Interface mutations in a nanobody against a Carboxydocella Se/S carrier-like protein

The target, a putative Se/S carrier protein-like domain-containing protein from Carboxydocella, was represented by this sequence: MIRELIKLKNFCCLVFSSAQQALAAEHIVDTRALPALIIPTPRIITASCGLSLKCRLEDEATVTAVLRAEGIEPEACYICTEGQLPVLKWKGT

The starting binder was a 117-residue nanobody: QVQLQESGGGLVQPGGSLRLSCAASGSSIDIYKMGWYRQAPGKQREPVAISYYFFLLEYAEPVKGRFTISRDNAQNKVYLQMNSLKPEDTAVYYCWLKEYGVPSGSWGQGTQVTVSS

Structure prediction before any mutation:
Amino acid sequence: MIRELIKLKNFCCLVFSSAQQALAAEHIVDTRALPALIIPTPRIITASCGLSLKCRLEDEATVTAVLRAEGIEPEACYICTEGQLPVLKWKGT
Amino acid sequence: QVQLQESGGGLVQPGGSLRLSCAASGSSIDIYKMGWYRQAPGKQREPVAISYYFFLLEYAEPVKGRFTISRDNAQNKVYLQMNSLKPEDTAVYYCWLKEYGVPSGSWGQGTQVTVSS
Repeated sequence: MIRELIKLKNFCCLVFSSAQQALAAEHIVDTRALPALIIPTPRIITASCGLSLKCRLEDEATVTAVLRAEGIEPEACYICTEGQLPVLKWKGT
Repeated sequence: QVQLQESGGGLVQPGGSLRLSCAASGSSIDIYKMGWYRQAPGKQREPVAISYYFFLLEYAEPVKGRFTISRDNAQNKVYLQMNSLKPEDTAVYYCWLKEYGVPSGSWGQGTQVTVSS
């Protein structure tokens, strides 16, 4: 799982409003074994902090639902596709 | 199961430096969180430096700017460079590894660091 996430080139990028929030989210995905990996936010994405969660496109809804249930609202979600600019999928509140 | 072996501890004067090494065997370390904890006499074991895979480094406040954690994935090792050592840094230092989705981590045997005033 982790090696596949590291190599993944087409993914959803969940961005957060602070490094503290991003690290809290990383703890949740690790503890619950969710298919998401903490990464530096891609430089082309404008976000409030430089840490993000990377996951497969098909897994994003599940990851986001669990984070929200734990009281964490990501700032936004981007779709990152190899060779293309990131596309905003949604913005949080 | 990953086995951890620390080395590099010892006696050093205040202001001195030490480099701790942790050799991992059994699996590649690129898929683990790894770090260093320490336990001083009469105190609880506390985190010192944590490497979230190879992306992110976190340090305890008392060691920021003085200690540096690093990885050598080719040699399957993690290091702790400790500079400007103080008597308060005297402790047993433990290498720590966390497998994704497993509740508890794995520990090395520990290496003593003594900073004499």

The site combined target helices bearing Ile2, Arg3, Ile6, Leu23, Glu26 and Asp30, a loop from Ala33 to Ala36, and a hydrophobic strand surface formed by Leu37 to Pro40 and Leu51. Binder Asp30 formed a salt bridge with target Arg3, binder Lys33 and Lys98 paired with the target's acids, and CDR2 covered the strand surface.

All structures were modelled, and every effect on binding came from a computed assessment of the interface rather than an experiment. Numbering is sequential along each chain, not by an antibody scheme. Each step mutated the template, meaning the best binder so far.

The first step, Lys98Leu/Tyr100Arg, replaced a lysine paired with target Asp30 and a tyrosine lying against the target's N-terminus and loop. The ranking hardly moved, and the template was kept. Leu98 rested against target Asp30 while Arg100 took over the salt bridge, possibly compensating for the lysine.

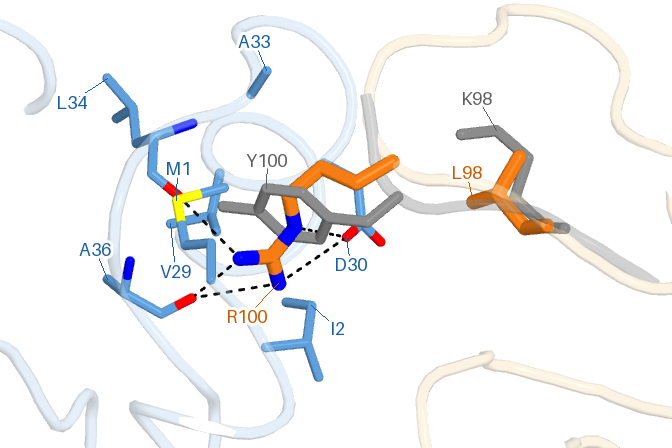
Lys98Leu/Tyr100Arg near target Ile2 and Asp30, with old side chains gray, new ones orange and target residues blue. Only one of the repeated predictions is pictured each time, with dashes for its possible hydrogen bonds; only those that persist from model to model count as bonds in the text.

Ser28Asp/Tyr53Leu/Phe55Gly changed a serine grazing target Arg3, a tyrosine on target Leu37 and a phenylalanine on target Leu37, Ile39 and Pro40. This variant ranked better and became the template. The binder shifted: Leu53 met target Ile6, Phe54 took over target Ile39 and Pro40, and Asp28 and Gly55 made no lasting contact. Removing the rings may have let CDR2 settle differently.

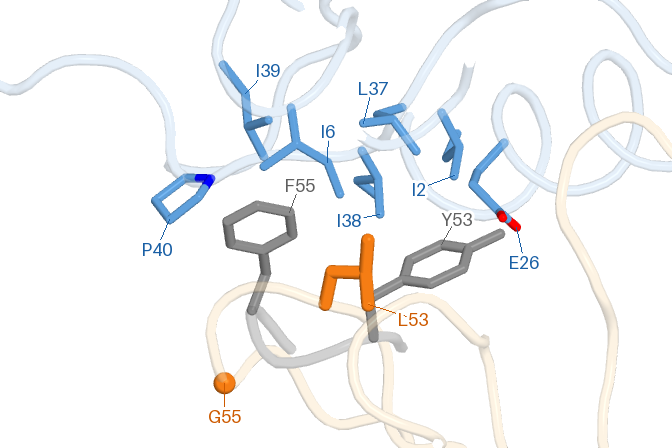
Tyr53Leu/Phe55Gly with target Ile6, Leu37, Ile39 and Pro40.

Lys33Tyr/Leu53Ala removed the lysine bridging target Glu26 and Asp30 and shortened the leucine on target Ile6. Predicted affinity was far lower. The binder could not be placed reliably, but lost charge pairing was a plausible cause.

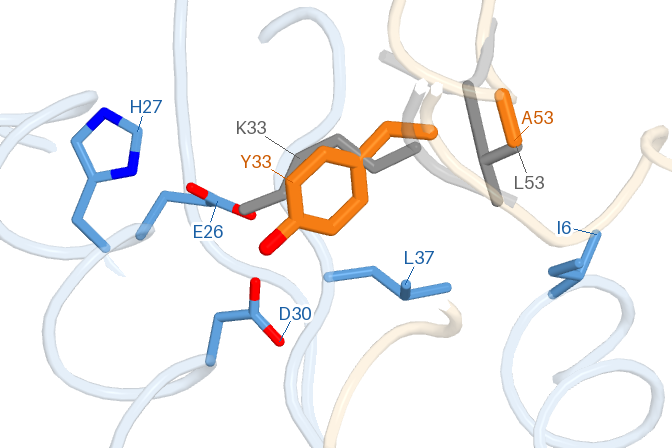
Lys33Tyr/Leu53Ala laid onto the template's pose, with target Ile6, Glu26 and Asp30.

Lys33Arg/Phe54Met/Leu56Ala/Tyr100Trp altered the same lysine, two residues covering the target strand, and the tyrosine now on target Ile2 and Leu37. The design ranked worse. Arg33 preserved the salt bridges and Trp100 reached further along the site, but Met54 lost target Pro40 and Ala56 lost target Leu51. Thinner coverage of the strand surface may have contributed.

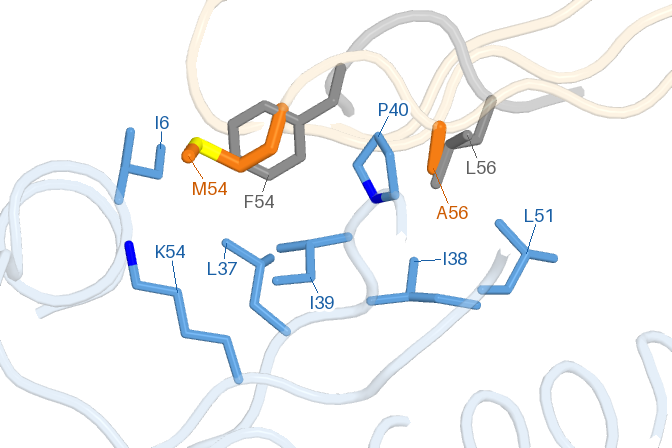
Phe54Met/Leu56Ala with target Ile39, Pro40 and Leu51.

Leu53Trp/Phe54His replaced two neighbours touching target Ile6, the second also spanning target Leu37, Ile39 and Pro40. Predicted affinity fell. Both new residues hydrogen-bonded to the backbone of target Ile38, but His54 left target Ile6 and Leu37, and binder Tyr52 and Leu56 left target Ile38. The new bonds apparently did not repay the lost packing.

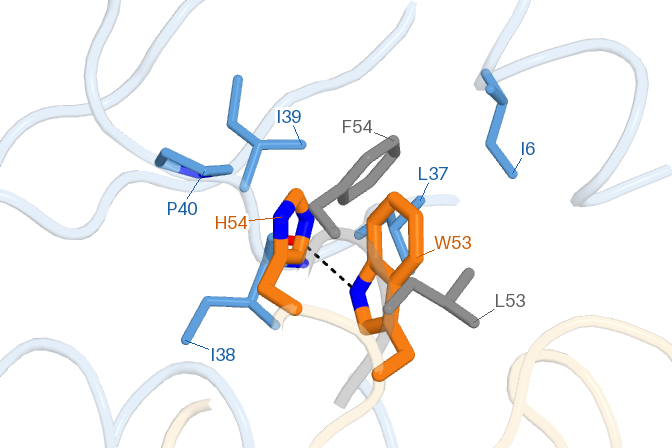
Leu53Trp/Phe54His with target Ile6, Leu37 and Ile38.

Tyr52Leu/Phe54Ile/Leu56Val changed the tyrosine on target Leu23, Glu26 and Ile38, together with both strand-covering residues. It ranked level with the template, which stayed. Leu52 lost target Leu23 and Ile54 lost target Pro40, while Val56 kept all the leucine's partners. This surface seemed to tolerate varied hydrophobic shapes.

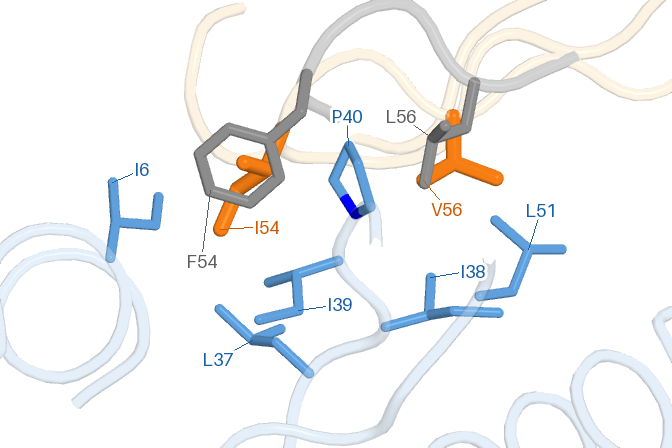
Phe54Ile/Leu56Val with target Leu37 to Pro40 and Leu51.

Lys33Tyr/Tyr52Glu/Gly101Asp replaced the bridging lysine, the tyrosine against target Glu26 and a glycine at the edge of target Asp30 and Ala33. The result ranked far worse and gave no dependable binding geometry. Removing a positive charge while adding acids near an acidic helix probably caused repulsion.

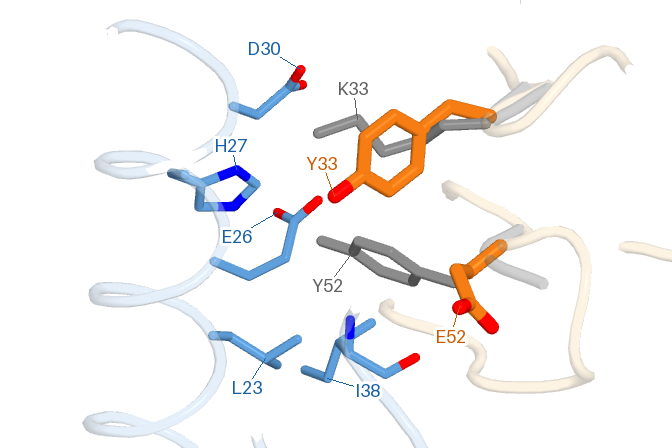
Lys33Tyr/Tyr52Glu laid onto the template's pose, with target Leu23, Glu26 and Asp30.

Tyr100Leu alone exchanged the ring on target Ile2 and Leu37 for an aliphatic side chain. Predicted affinity was lower. Leu100 kept those partners and added target Asp30, but binder Phe54 lost target Ile6 and binder Leu56 lost target Ile38 and Ile39, suggesting an indirect cost in CDR2.

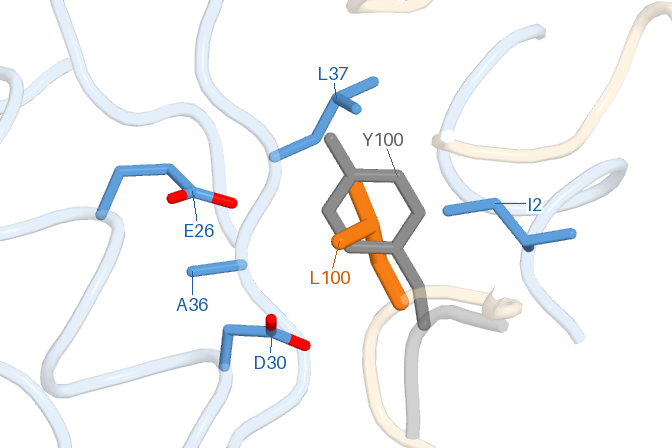
Tyr100Leu with target Ile2, Asp30 and Leu37.

Glu58Gln neutralized a side chain resting on target Leu23. It ranked better and was carried forward. Gln58 touched the same leucine, so contacts did not explain the gain. A neutral amide may be easier to accommodate beside a hydrophobic residue on an acidic helix.

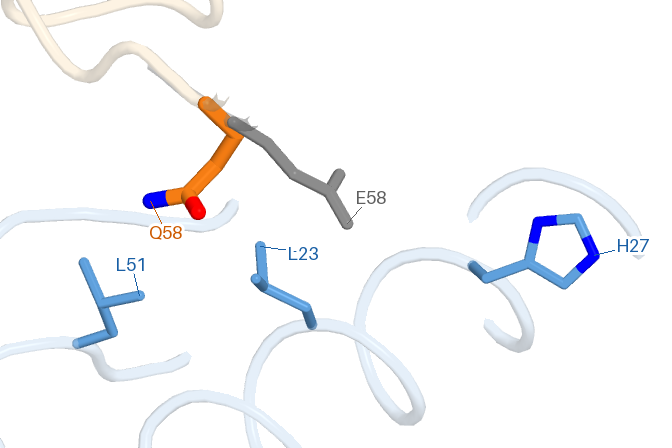
Glu58Gln with target Leu23, His27 and Leu51.

Ile31Trp/Leu53Tyr/Lys98Arg enlarged the isoleucine on target Ile2, Arg3 and Ile6, the leucine on target Ile6 and Leu37, and the lysine paired with target Asp30. Predicted affinity dropped sharply. Arg98 held its salt bridge, but Trp31 retained only target Ile6 and Tyr53 only target Leu37. The pose shifted, perhaps through crowding, and binder Asp30 lost its bridge to target Arg3.

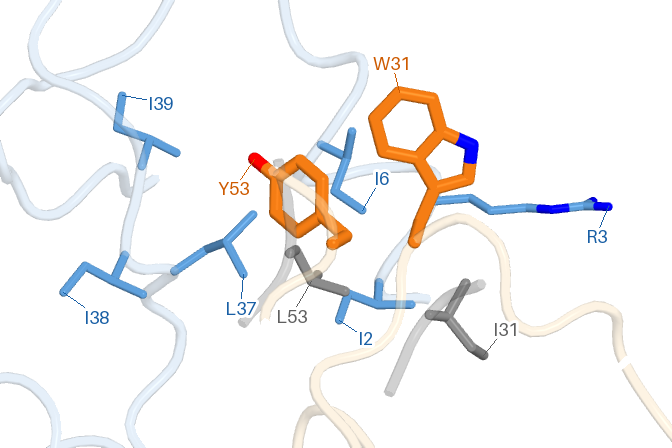
Ile31Trp/Leu53Tyr with target Ile2, Arg3, Ile6 and Leu37.

Lys33Asp/Tyr52Phe/Glu99Ile/Gly101Leu reversed the charge facing target Glu26 and Asp30, removed the hydroxyl from the tyrosine on target Leu23, and changed two residues skirting target Asp30 and Ala33. The variant ranked far worse, with no trustworthy placement. An aspartate facing the target's acids was the likeliest cause, although it was not tested alone.

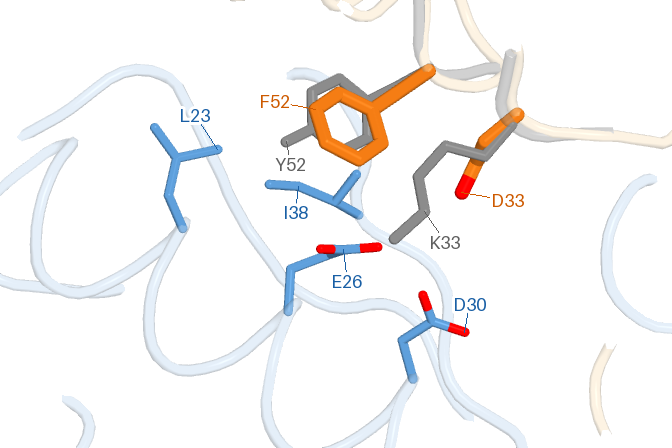
Lys33Asp/Tyr52Phe laid onto the template's pose, with target Glu26 and Asp30.

Tyr100Phe removed only the hydroxyl from the ring on target Ile2 and Leu37. It ranked worse. Phe100 kept target Ile2 but traded Leu37 for target Asp30, Ala33 and Leu34, which may have been a poorer seat for the ring.

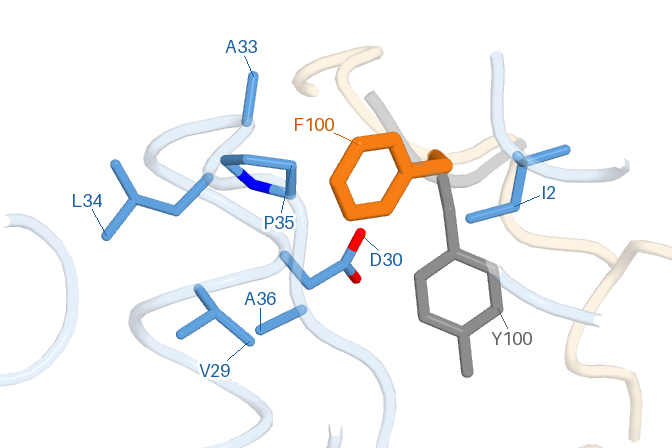
Tyr100Phe with target Ile2, Asp30, Ala33 and Leu34.

Leu56Gln put an amide where leucine had touched target Ile38, Ile39, Pro40 and Leu51. Predicted affinity was much lower. Gln56 lost target Ile38 and stayed against the others, probably burying a polar group without good hydrogen-bond partners.

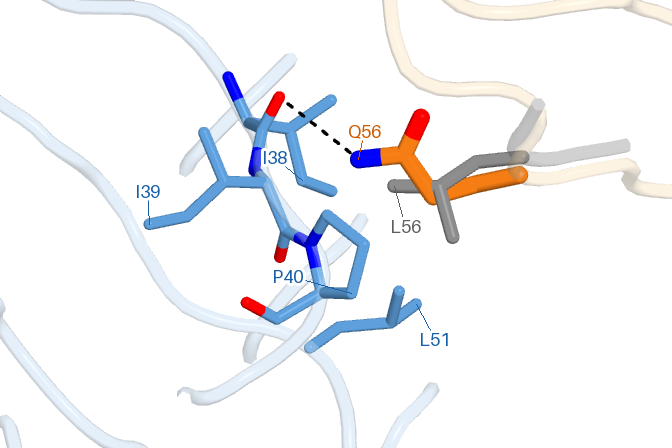
Leu56Gln with target Ile38, Ile39, Pro40 and Leu51.

Gln58Glu/Gly101Arg restored the acid on target Leu23 and replaced the glycine grazing target Ala33. This step ranked far worse. Glu58 nearly lost contact, while Arg101 lay on target Ala33 and Pro35 and hydrogen-bonded to target Asp30 through its backbone. Undoing the earlier gain probably contributed, leaving the arginine's share uncertain.

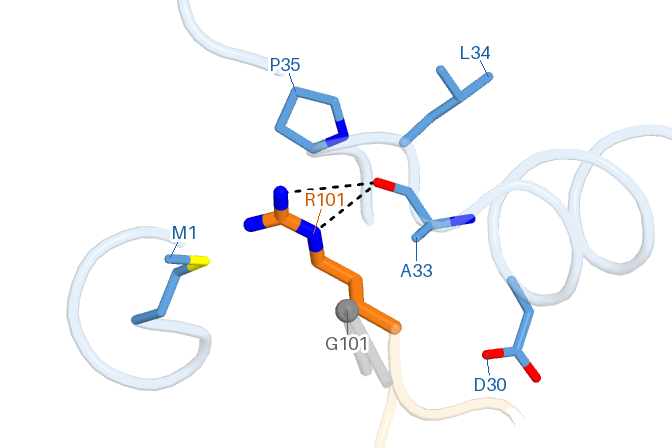
Gly101Arg with target Asp30, Ala33 and Pro35.

Asp28Asn/Asp30Glu/Phe54Met/Leu56Pro changed two binder acids near target Arg3 and both strand-covering residues. Predicted affinity was essentially unchanged, so the template stood. Asn28 made no lasting contact, Glu30 kept the salt bridge, Met54 lost only target Pro40, and Pro56 matched the leucine's contacts. The key chemistry appeared to be preserved.

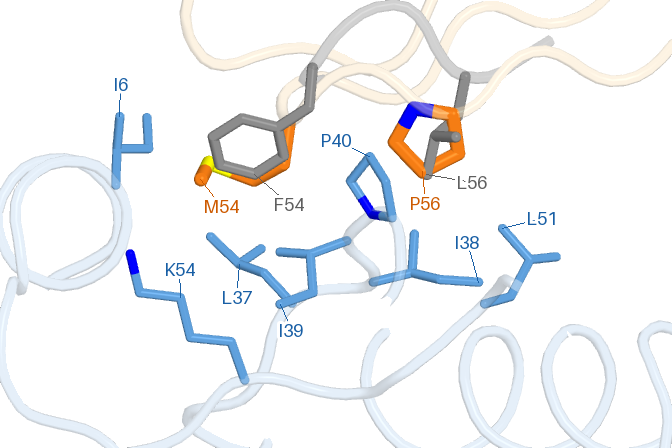
Phe54Met/Leu56Pro with target Ile6, Ile39, Pro40 and Leu51.

Ile31Tyr/Lys98Asp/Tyr100Leu/Gly101Glu altered two residues on target Ile2, the lysine paired with target Asp30 and the glycine near target Ala33. It ranked far worse, and its position on the target was unresolved. The added acids may have been repelled by target Asp30, and Tyr100Leu had already been unfavorable alone.

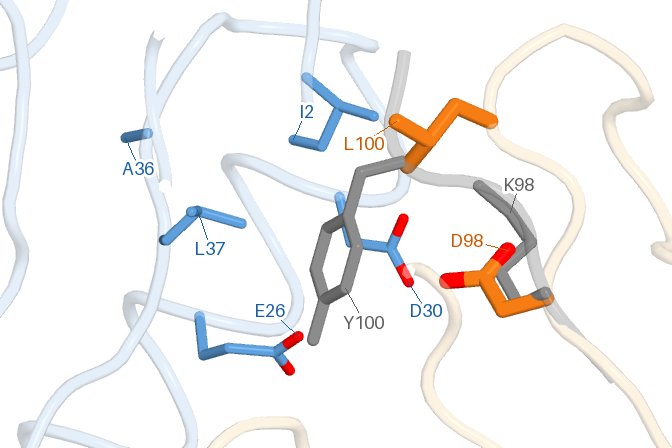
Lys98Asp/Tyr100Leu laid onto the template's pose, with target Ile2, Asp30 and Leu37.

Leu56Val/Gly101Leu shortened the leucine on the target's strand surface and added a side chain beside target Ala33. Predicted affinity rose, and both mutations entered the template. Val56 kept the same partners, while Leu101 reached target Pro35. That new hydrophobic contact was a plausible source of the gain, though neither mutation was isolated.

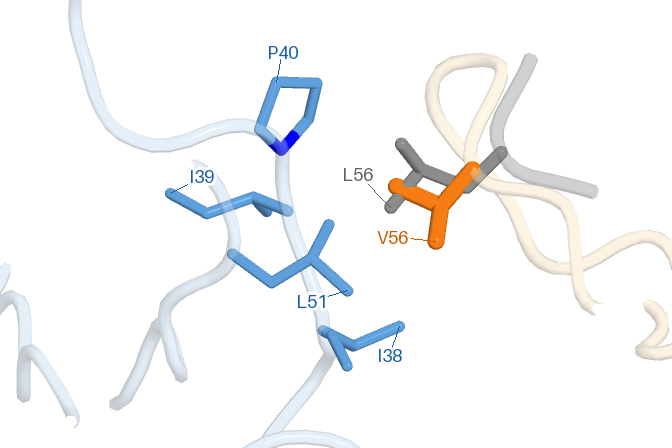
Leu56Val with target Ile38, Ile39, Pro40 and Leu51.

Asp28Ala/Ile31Ser/Leu53Trp/Tyr100Asn replaced the acid near target Arg3 and three residues that together covered target Ile2, Ile6 and Leu37. The design ranked far worse and yielded no reliable complex. Small polar residues at binder positions 31 and 100 probably suited this hydrophobic patch poorly.

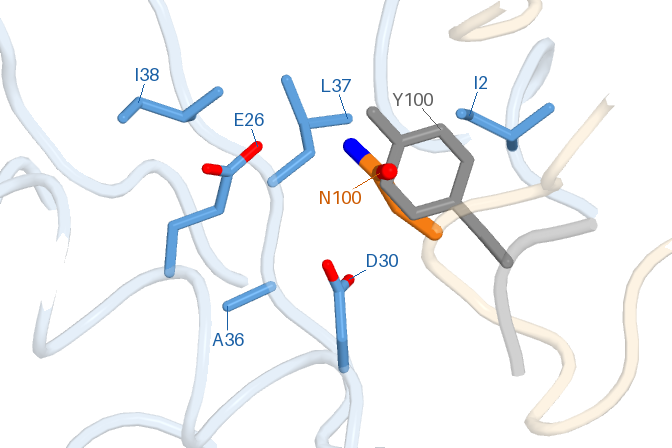
Tyr100Asn with target Ile2, Asp30 and Leu37.

Tyr32His/Leu53Val/Phe54Met/Tyr100Phe changed a tyrosine without stable contacts, two residues sharing target Ile6 and Leu37, and the tyrosine on target Ile2 and Leu37. It ranked better and became the template. His32 stayed off the target, Val53 touched target Ile2 and Ile6, and Met54 covered target Ile6, Leu37 and Ile39. Phe100 sat among target Ile2, Leu5, Pro35 and Leu37. Binder Leu101 also gained target Ala33 and Leu34, and binder Asp28 paired with target Arg3. Since Tyr100Phe alone had ranked worse, its effect probably depended on how the surrounding residues seated the ring.

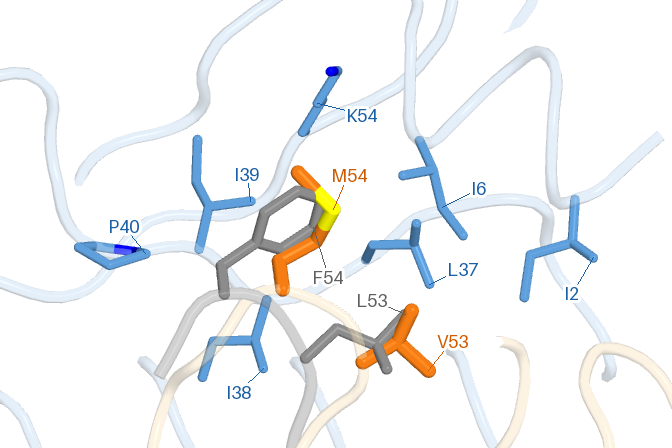
Leu53Val/Phe54Met with target Ile2, Ile6, Leu37 and Ile39.

This design was the best overall and ranked far better than the start. It carried Ser28Asp/Tyr32His/Tyr53Val/Phe54Met/Phe55Gly/Leu56Val/Glu58Gln/Tyr100Phe/Gly101Leu.

Its sequence was: QVQLQESGGGLVQPGGSLRLSCAASGSDIDIHKMGWYRQAPGKQREPVAISYVMGVLQYAEPVKGRFTISRDNAQNKVYLQMNSLKPEDTAVYYCWLKEFLVPSGSWGQGTQVTVSS

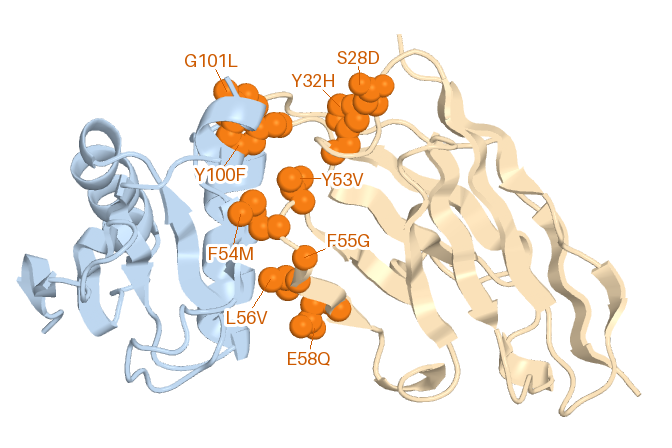
The whole final complex, with the target pale blue, the binder pale orange and side chains that differ from the start as orange spheres.

Overall, the predictions favored hydrophobic coverage bordered by matched charges. On the target's Ile2, Ile6 and strand surface, they favored compact aliphatic residues at binder positions 31 and 53 and nonpolar ones at 54 and 56, alongside glycine at 55. Toward the target loop, the best design used an aromatic ring at binder position 100, seated on target Ile2 and Leu37, and a leucine at 101. It also held positive charges at binder positions 33 and 98 against the target's acidic helix, acids at 28 and 30 against target Arg3, and Tyr52 and neutral Gln58 against target Leu23.

The clearest things to avoid, because single mutations isolated them, were polar glutamine at binder position 56, glutamate at 58 and leucine at 100. Combined mutations also argued against losing the positive charge at 33, adding acids near target Glu26 and Asp30, and placing bulky rings at binder positions 31 and 53.